Biochemist: The target is a HEPN domain-containing protein from the Bacteroidota/Chlorobiota group: MNEQTRMDYIKYRFEKAYESLNDAKLLAQNKRWNSCVNRLYYAAFYSVIALLLTDNYDGLTHDGTRSQFNLKYIKDGKIDKEFGKLYSKLFDWRQKGDYGDLFDFTEEQVSPLINPTEKLLIEIQKRIIISTEE

The starting binder is a nanobody: QVQLQESGGGLVQPGGSLRLSCAASGLTSRSYFMSWYRQAPGKERELVATTSGILGITQYADSVKGRFTISRDNAKNTVSLQMNSLKPEDTAVYYCNLERVSRTGDTDYWGQGTQVTVSS

Backbone model:
């Protein structure tokens, strides 16, 4: 993959991340908490995919993406551990939320995750632009 | 060394439009965000819009979505904020911000601010 094509994919994935975050905020306004968690997870996931493209990692699995994010960015402190905890919670809750008849999230559980997820996207974007200019 | 110069503020009637501009000089890196913040009297400074340098990704405060547009001019170091459908609550001093990011830390540069007043 040439450098321009990689930059285009990074931008595309990160735009999908913000689209997902905006969808999550709209779902929260309509009190759709399971769907909101789903969109928060995908906001985080797409942002991490974009970050890992700067490392030439193009894995497509949810588990592989989480493992590489933790290994390359969380473990050595490049990104604050609180964001790793957030990602893992969203990862787990997205799976639980997809079975809505078995598990329903509440406003008190989900609403506090919205702002931290937005902060995660900001932190990842900073890492991307540092990496792509170095 | 980095200097920011704002322009375009003024007095406008509700429903009107203004275009703010911010020119940056002294940049040696493309690892930055350029943003507009605003501060109304007695309130904390708040983010209005931001754009990333190399990625060109933009974000807006909820209160201005659909009304304001941040854009970059053909000159790489200039950003503009097109403000449409202005409301009295948009009255504030608007500040241009450049956040240069690096592995060792972030550095913020601020303009002096330009007043926007929306009143009948």
């Amino acid at each position: 993959m040439n450098e321009q094509t990689r930059m285009d994919y990074i931008k595309y994935r990160f735009e999908k991340a913000y689209e997902s975050l905006n969808d999550a905020k709209l779902l929260a306004q309509n009190k759709r908490w399971n769907s909101c968690v789903n969109r928060l997870y995908y906001a985080a996931f797409y942002s991490v995919i974009a970050l890992l493209l700067t490392d030439n990692y193009d894995g497509l699995t949810h588990d592989g993406t989480r493992s590489q994010f933790n290994l390359k960015y969380i473990k050595d402190g490049k990104i604050d551990k609180e964001f790793g905890k957030l990602y893992s919670k969203l990862f787990d809750w997205r799976q639980k939320g997809d079975y809505g008849d078995l598990f329903d999230f509440t406003e008190e559980q989900v609403s506090p995750l919205i702002n931290p997820t937005e902060k995660l996207l900001i932190e990842i974007q900073k890492r991307i632009i540092i990496s792509t200019e170095e | 060394q980095v200097q920011l110069q704002e322009s375009g503020g003024g007095l406008v009637q509700p429903g009107g439009s203004l275009r703010l501009s911010c020119a940056a000089s002294g940049l040696t890196s493309r690892s930055y965000f350029m943003s507009w913040y605003r501060q109304a009297p007695g309130k904390e400074r708040e983010l209005v819009a931001t754009t990333s340098g190399i990625l060109g990704i933009t974000q807006y405060a909820d209160s201005v979505k659909g009304r304001f547009t941040i854009s970059r001019d053909n000159a790489k170091n200039t950003v503009s904020l097109q403000m449409n459908s202005l409301k009295p609550e948009d009255t504030a001093v608007y500040y241009c911000n450049l956040e240069r990011v690096s592995r060792t830390g972030d550095t913020d540069y601020w303009g002096q601010g330009t007043q926007v007043t929306v009143s009948s």

Where do they meet?

Structural biologist: On a mostly helical surface. The binder's CDR1 and CDR3 loops lie along target residues Q125 to E134, while CDR2 touches that stretch and reaches across to target F14 and Y18. Numbering is sequential along each chain, without an antibody scheme. The structures and binding effects are all model predictions, so experiments might show something different.

Biochemist: Binder S102, in CDR3, only grazes target I130. I'm curious whether S102Y leaves the target bound more firmly than the starting design does.

Structural biologist: No, far less firmly, by prediction. The mutant cannot be placed reliably on the target. Perhaps the loop cannot accommodate a large ring here.

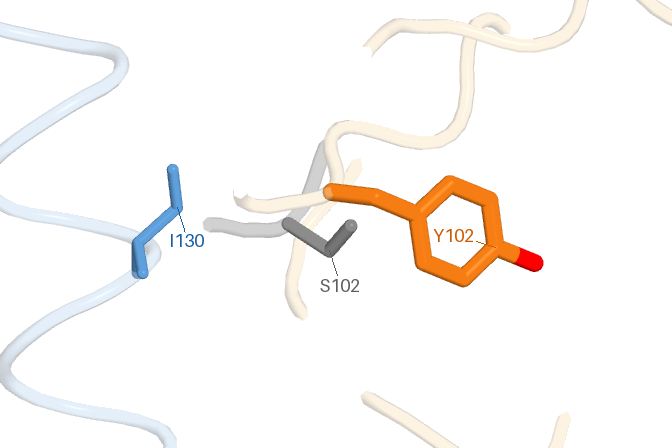
S102Y beside target I130, with the old side chain gray, the new one orange and target residues blue. In every panel, a dashed line is a polar contact in that particular model; a bond that most other predictions lack is treated as absent in the text.

Biochemist: Binder L55, in CDR2, rests against target I128 and I129. Does L55I weaken or strengthen the association?

Structural biologist: It is predicted to weaken it greatly, leaving no dependable binding geometry. Isoleucine is also hydrophobic but branches closer to the backbone, so leucine's shape probably matters.

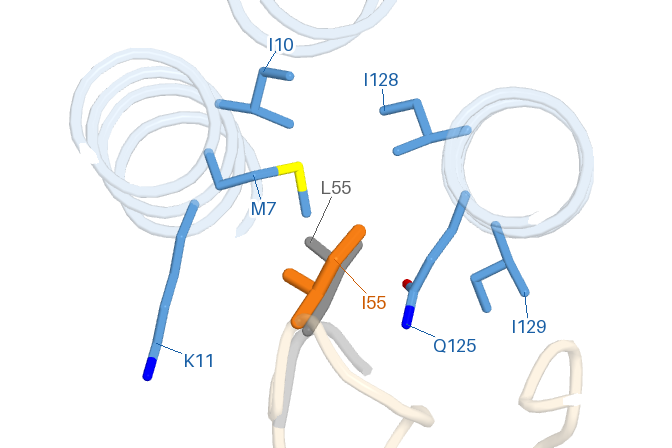
L55I among target M7, I10, K11, Q125, I128 and I129.

Biochemist: Binder R30, in CDR1, makes a salt bridge and a backbone hydrogen bond with target E133. Would R30V improve our hit?

Structural biologist: No, it's a computed setback, with no trustworthy placement. A short, branched, nonpolar side chain may be a poor neighbour for that acidic residue.

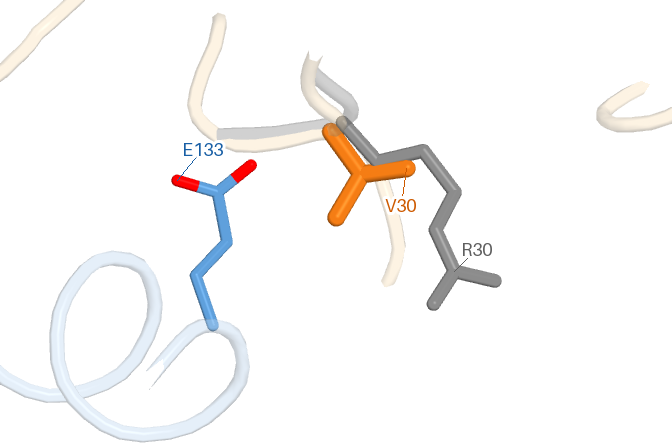
R30V beside target E133.

Biochemist: Binder Y32, also in CDR1, just brushes target I129. Would Y32L outcompete the running best?

Structural biologist: No, it would be expected to lose, and its position on the target is uncertain. So light a contact hardly explains that; the ring may help shape the loop.

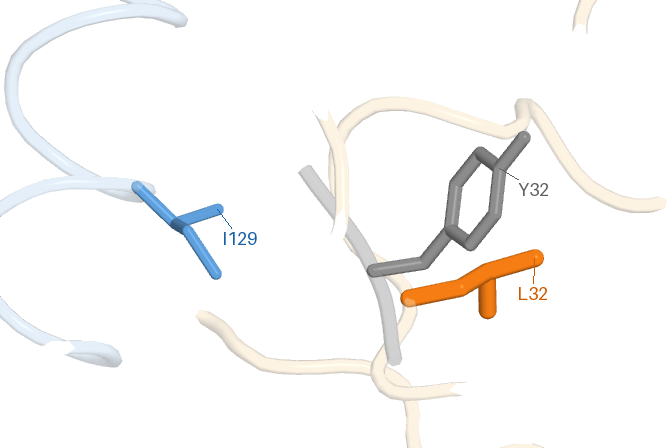
Y32L near target I129.

Biochemist: Back to binder S102 and its slight contact with target I130. Is S102L deleterious to binding?

Structural biologist: Yes, deleterious in the prediction, though less so than tyrosine. Again no reliable complex emerges. Both replacements are larger and more hydrophobic than serine, suggesting that something small or polar suits this position.

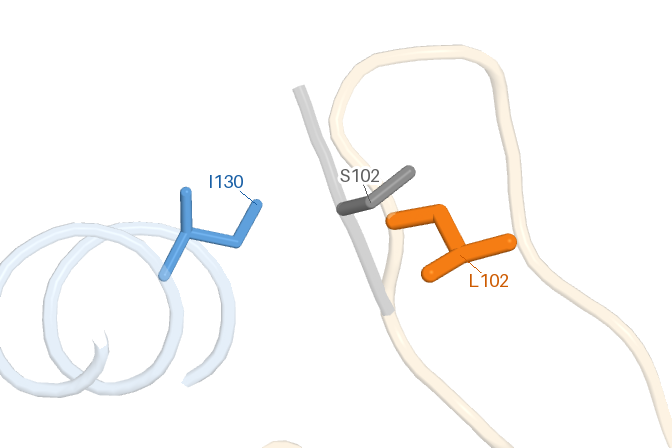
S102L near target I130.

Biochemist: R30K keeps the positive charge with which binder R30 pairs with target E133. Is this mutant worse at binding than the running best?

Structural biologist: No, they're predicted to be comparable, so the starting design stays. K30 keeps the backbone hydrogen bond without the salt bridge, and binder S29 gains a hydrogen bond to target E133. Given the valine result, a long, polar or positive side chain may matter more than the bridge itself.

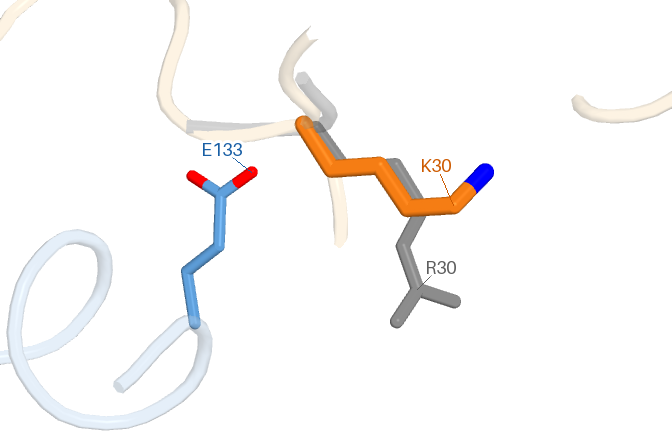
R30K beside target E133.

Biochemist: Binder S31, in CDR1, hydrogen-bonds to the backbone of target I129 and has a backbone hydrogen bond to target E133. Does S31A leave the target bound more firmly?

Structural biologist: Yes, more firmly as modelled, and S31A becomes the running best. Alanine gives up both bonds and only skims target I129, I130 and E133, while binder I57 gains contact with target Q125. Possibly the hydroxyl's bonding does not repay the cost of removing its water, and a methyl group fits more easily.

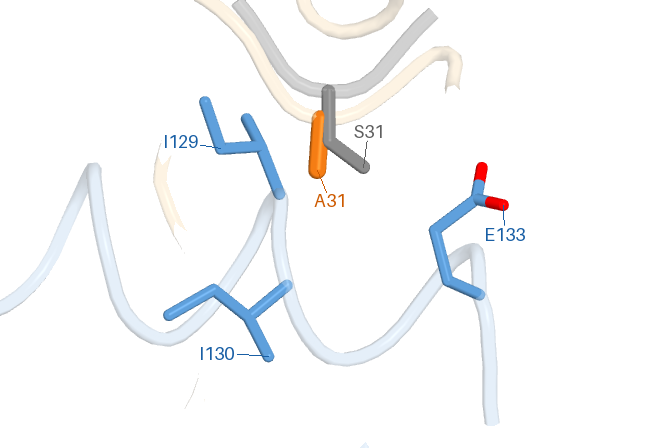
S31A with target I129, I130 and E133.

Biochemist: Binder V101, in CDR3, sits against target K126, I129 and I130. With S31A in place, does V101L weaken or strengthen the association?

Structural biologist: It weakens the predicted association. Leucine touches the same residues, and binder A31 settles against target E133, but binder S52 loses its packing with target Q125, as does binder L55 with target K11. The longer side chain may tilt the binder at CDR2's expense.

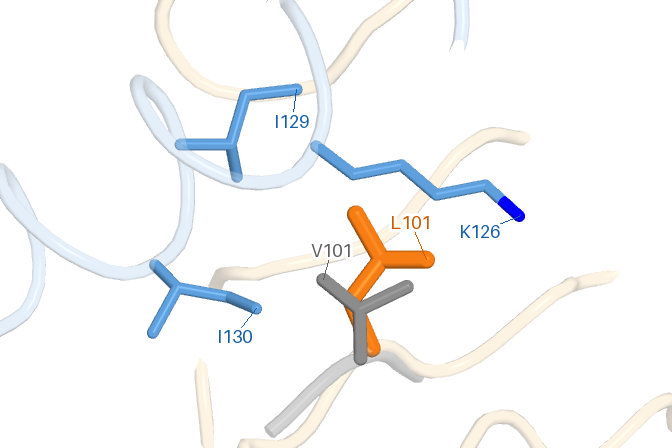
V101L against target K126, I129 and I130.

Biochemist: Binder S52, in CDR2, leans on target Q125 and hydrogen-bonds to it. Would S52D improve our hit?

Structural biologist: Yes, a large predicted improvement, making S31A+S52D the running best. Aspartate keeps the hydrogen bond and contacts target I129. Binder I54 now meets target I129 and E133, and binder L55 reaches target I10, although binder I57 leaves target Q125. A carboxylate is a good acceptor for a glutamine amide, and may also seat the loop so that its hydrophobic residues fit better.

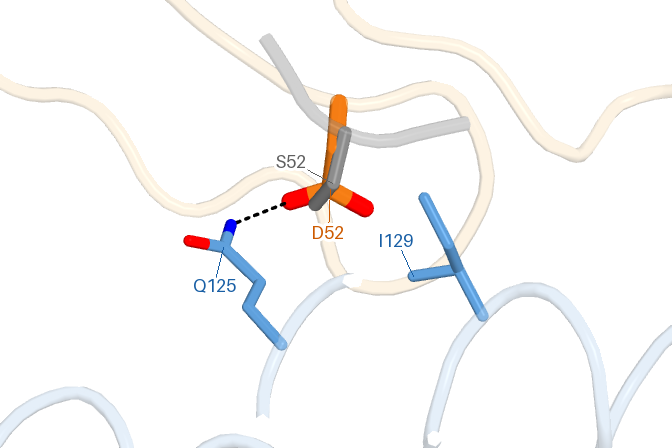
S52D with target Q125 and I129.

Biochemist: D52G removes that side chain from between target Q125 and I129. Would this mutant outcompete the running best?

Structural biologist: No, it is expected to lose heavily, and it finds no convincing position. Glycine has no side chain to accept a hydrogen bond and probably loosens CDR2 as well.

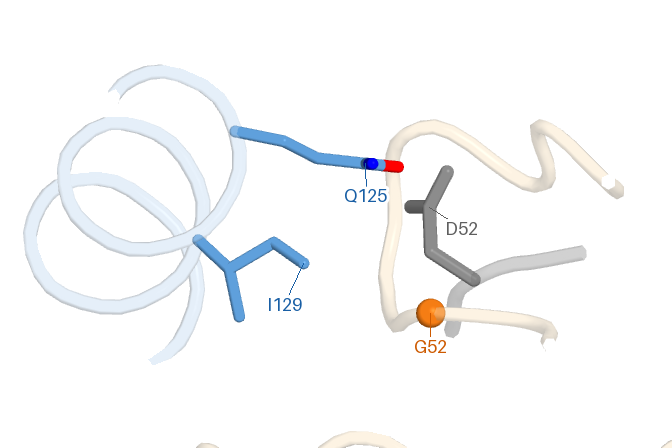
D52G with target Q125 and I129.

Biochemist: In the running best, binder A31 lies against target E133. Is A31Y deleterious to binding?

Structural biologist: Yes, severely so in the model. Tyrosine contacts target I129 and E133, but binder I54 loses target E133 and binder V101 loses target I129. The ring seems to crowd out its neighbours.

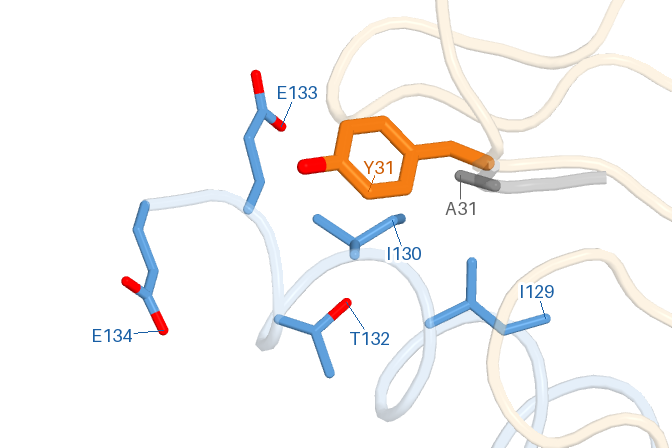
A31Y among target I129, I130, T132, E133 and E134.

Biochemist: Binder F33, in CDR1, covers target Q125, K126 and I129. Is F33W worse at binding than the running best?

Structural biologist: No, their computed binding is comparable, and F33 stays. Tryptophan keeps those contacts and adds target I122, but binder I54 loses target E133, and binder E99 loses its salt bridge to target K126. The gains and losses may cancel.

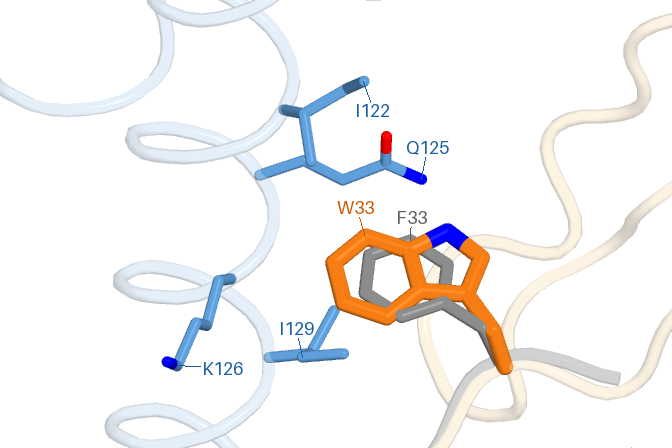
F33W against target I122, Q125, K126 and I129.

Biochemist: What about a nonaromatic swap where binder A31 meets target E133? Does A31L leave the target bound more firmly?

Structural biologist: No, much less firmly, the prediction says. Leucine touches target I129 and E133, and again binder I54 loses its contact with the latter. Together with tyrosine, this points to a lack of room.

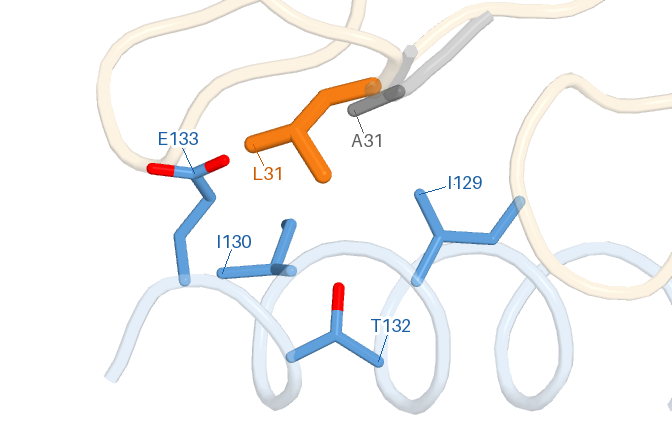
A31L among target I129, I130, T132 and E133.

Biochemist: Binder L55 now nestles among target I10, K11 and I128, with a backbone hydrogen bond to K11. Does L55E weaken or strengthen the association?

Structural biologist: It weakens the modelled association sharply, and no reliable arrangement is found. Despite the nearby lysine, this patch is largely hydrophobic, so burying a carboxylate there is probably costly.

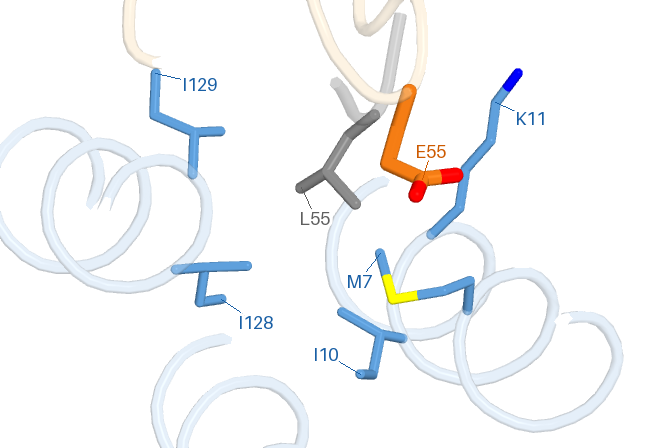
L55E, laid onto the earlier design's pose, with target M7, I10, K11, I128 and I129.

Biochemist: Binder E99, in CDR3, forms a salt bridge with target K126. Would E99P improve our hit?

Structural biologist: No, it's a major predicted setback, with no credible placement. Proline removes the charge, but it also restricts the backbone and lacks an amide hydrogen, so it may distort the base of CDR3.

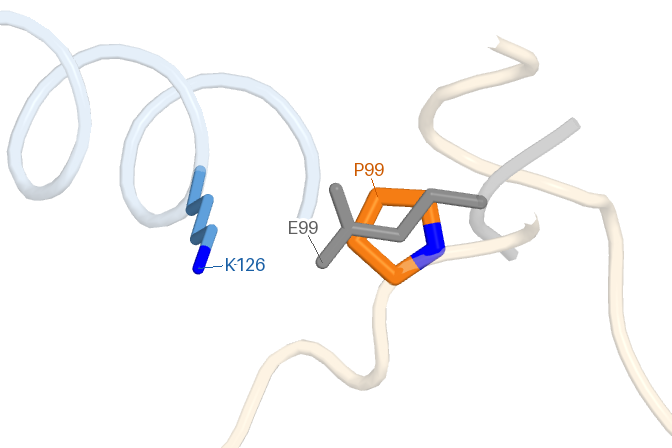
E99P beside target K126.

Biochemist: Binder R103, in CDR3, contacts target I130 and E134, forming a salt bridge with the latter, but sits near the like charge of target R127. Would R103Q outcompete the running best?

Structural biologist: Plausibly not; they look evenly matched in the model, so R103 stays. Glutamine keeps only the I130 contact. Binder I54, L55 and E99 also lose their respective links to target E133, I10 and K126. Relief from charge repulsion may offset those losses.

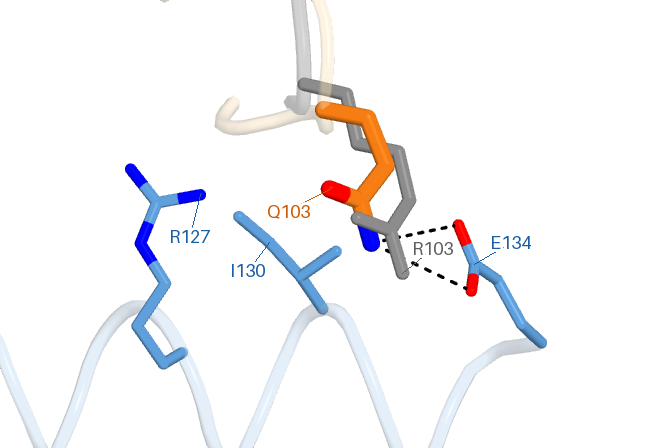
R103Q with target R127, I130 and E134.

Biochemist: Binder Y32 has only that glancing contact with target I129. Is Y32F deleterious to binding?

Structural biologist: No, it is predicted to be neutral, and isn't carried forward. Phenylalanine grazes the same residue, though binder E99 loses its salt bridge to target K126. Set beside the leucine mutant, this suggests that the ring matters more than the hydroxyl.

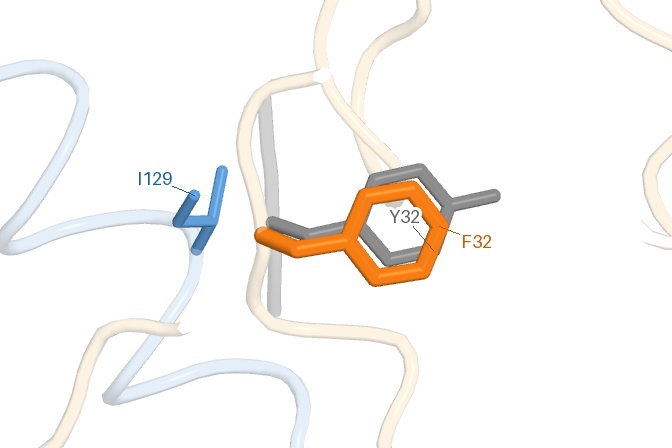
Y32F near target I129.

Biochemist: E99W replaces the binder's glutamate, paired with target K126, with a large aromatic. Is that mutant worse at binding than the running best?

Structural biologist: No, they're comparable by prediction, and E99 stays. Tryptophan lies against target I122 and K126, while binder I54 loses target E133. Packing can apparently stand in for the salt bridge, which supports a backbone explanation for proline's effect.

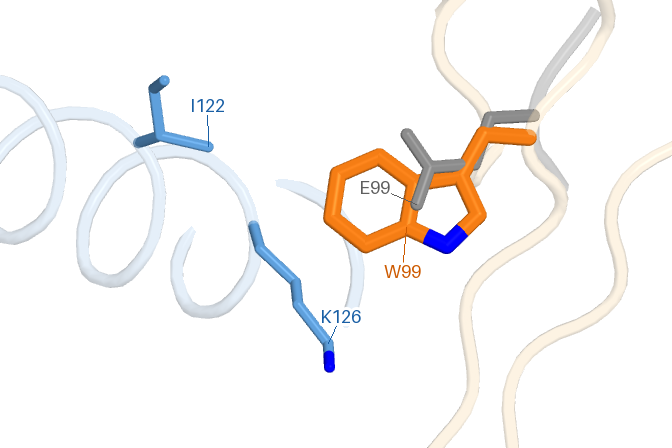
E99W with target I122 and K126.

Biochemist: Which design comes out best overall?

Structural biologist: S31A+S52D, which has a confidently modelled interface and is predicted to bind far better than the start: QVQLQESGGGLVQPGGSLRLSCAASGLTSRAYFMSWYRQAPGKERELVATTDGILGITQYADSVKGRFTISRDNAKNTVSLQMNSLKPEDTAVYYCNLERVSRTGDTDYWGQGTQVTVSS

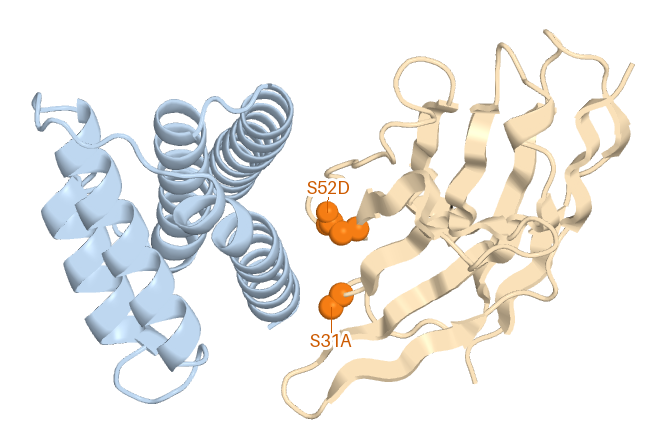
The whole final complex, with the target pale blue, the binder pale orange and the side chains from S31A+S52D as orange spheres.

Biochemist: So what does this target want from a binder?

Structural biologist: The predictions favor closely fitted hydrophobic side chains along its helices. Binder F33 and V101 share target K126 and I129, binder I54 covers target I129, T132 and E133, and binder L55 fits among target I10, K11 and I128. Binder I57 and Q59 extend the interface to target F14, Y18 and N22, though no swap tests them, or I54.

Among the binder's polar contacts, the predictions most clearly favor aspartate at 52, hydrogen-bonded to target Q125. Individual salt bridges seem more negotiable: binder position 30 accepts lysine, 99 tryptophan and 103 glutamine, all without gain, while the bridge from binder D106 to target K126 is untested.

Elsewhere on the binder, they favor alanine at 31, aromatic rings at 32 and 33, leucine at 55, valine at 101 and serine at 102. They disfavor extra bulk at 31, 101 or 102, valine at 30, leucine at 32, glycine at 52, isoleucine or glutamate at 55, and proline at 99.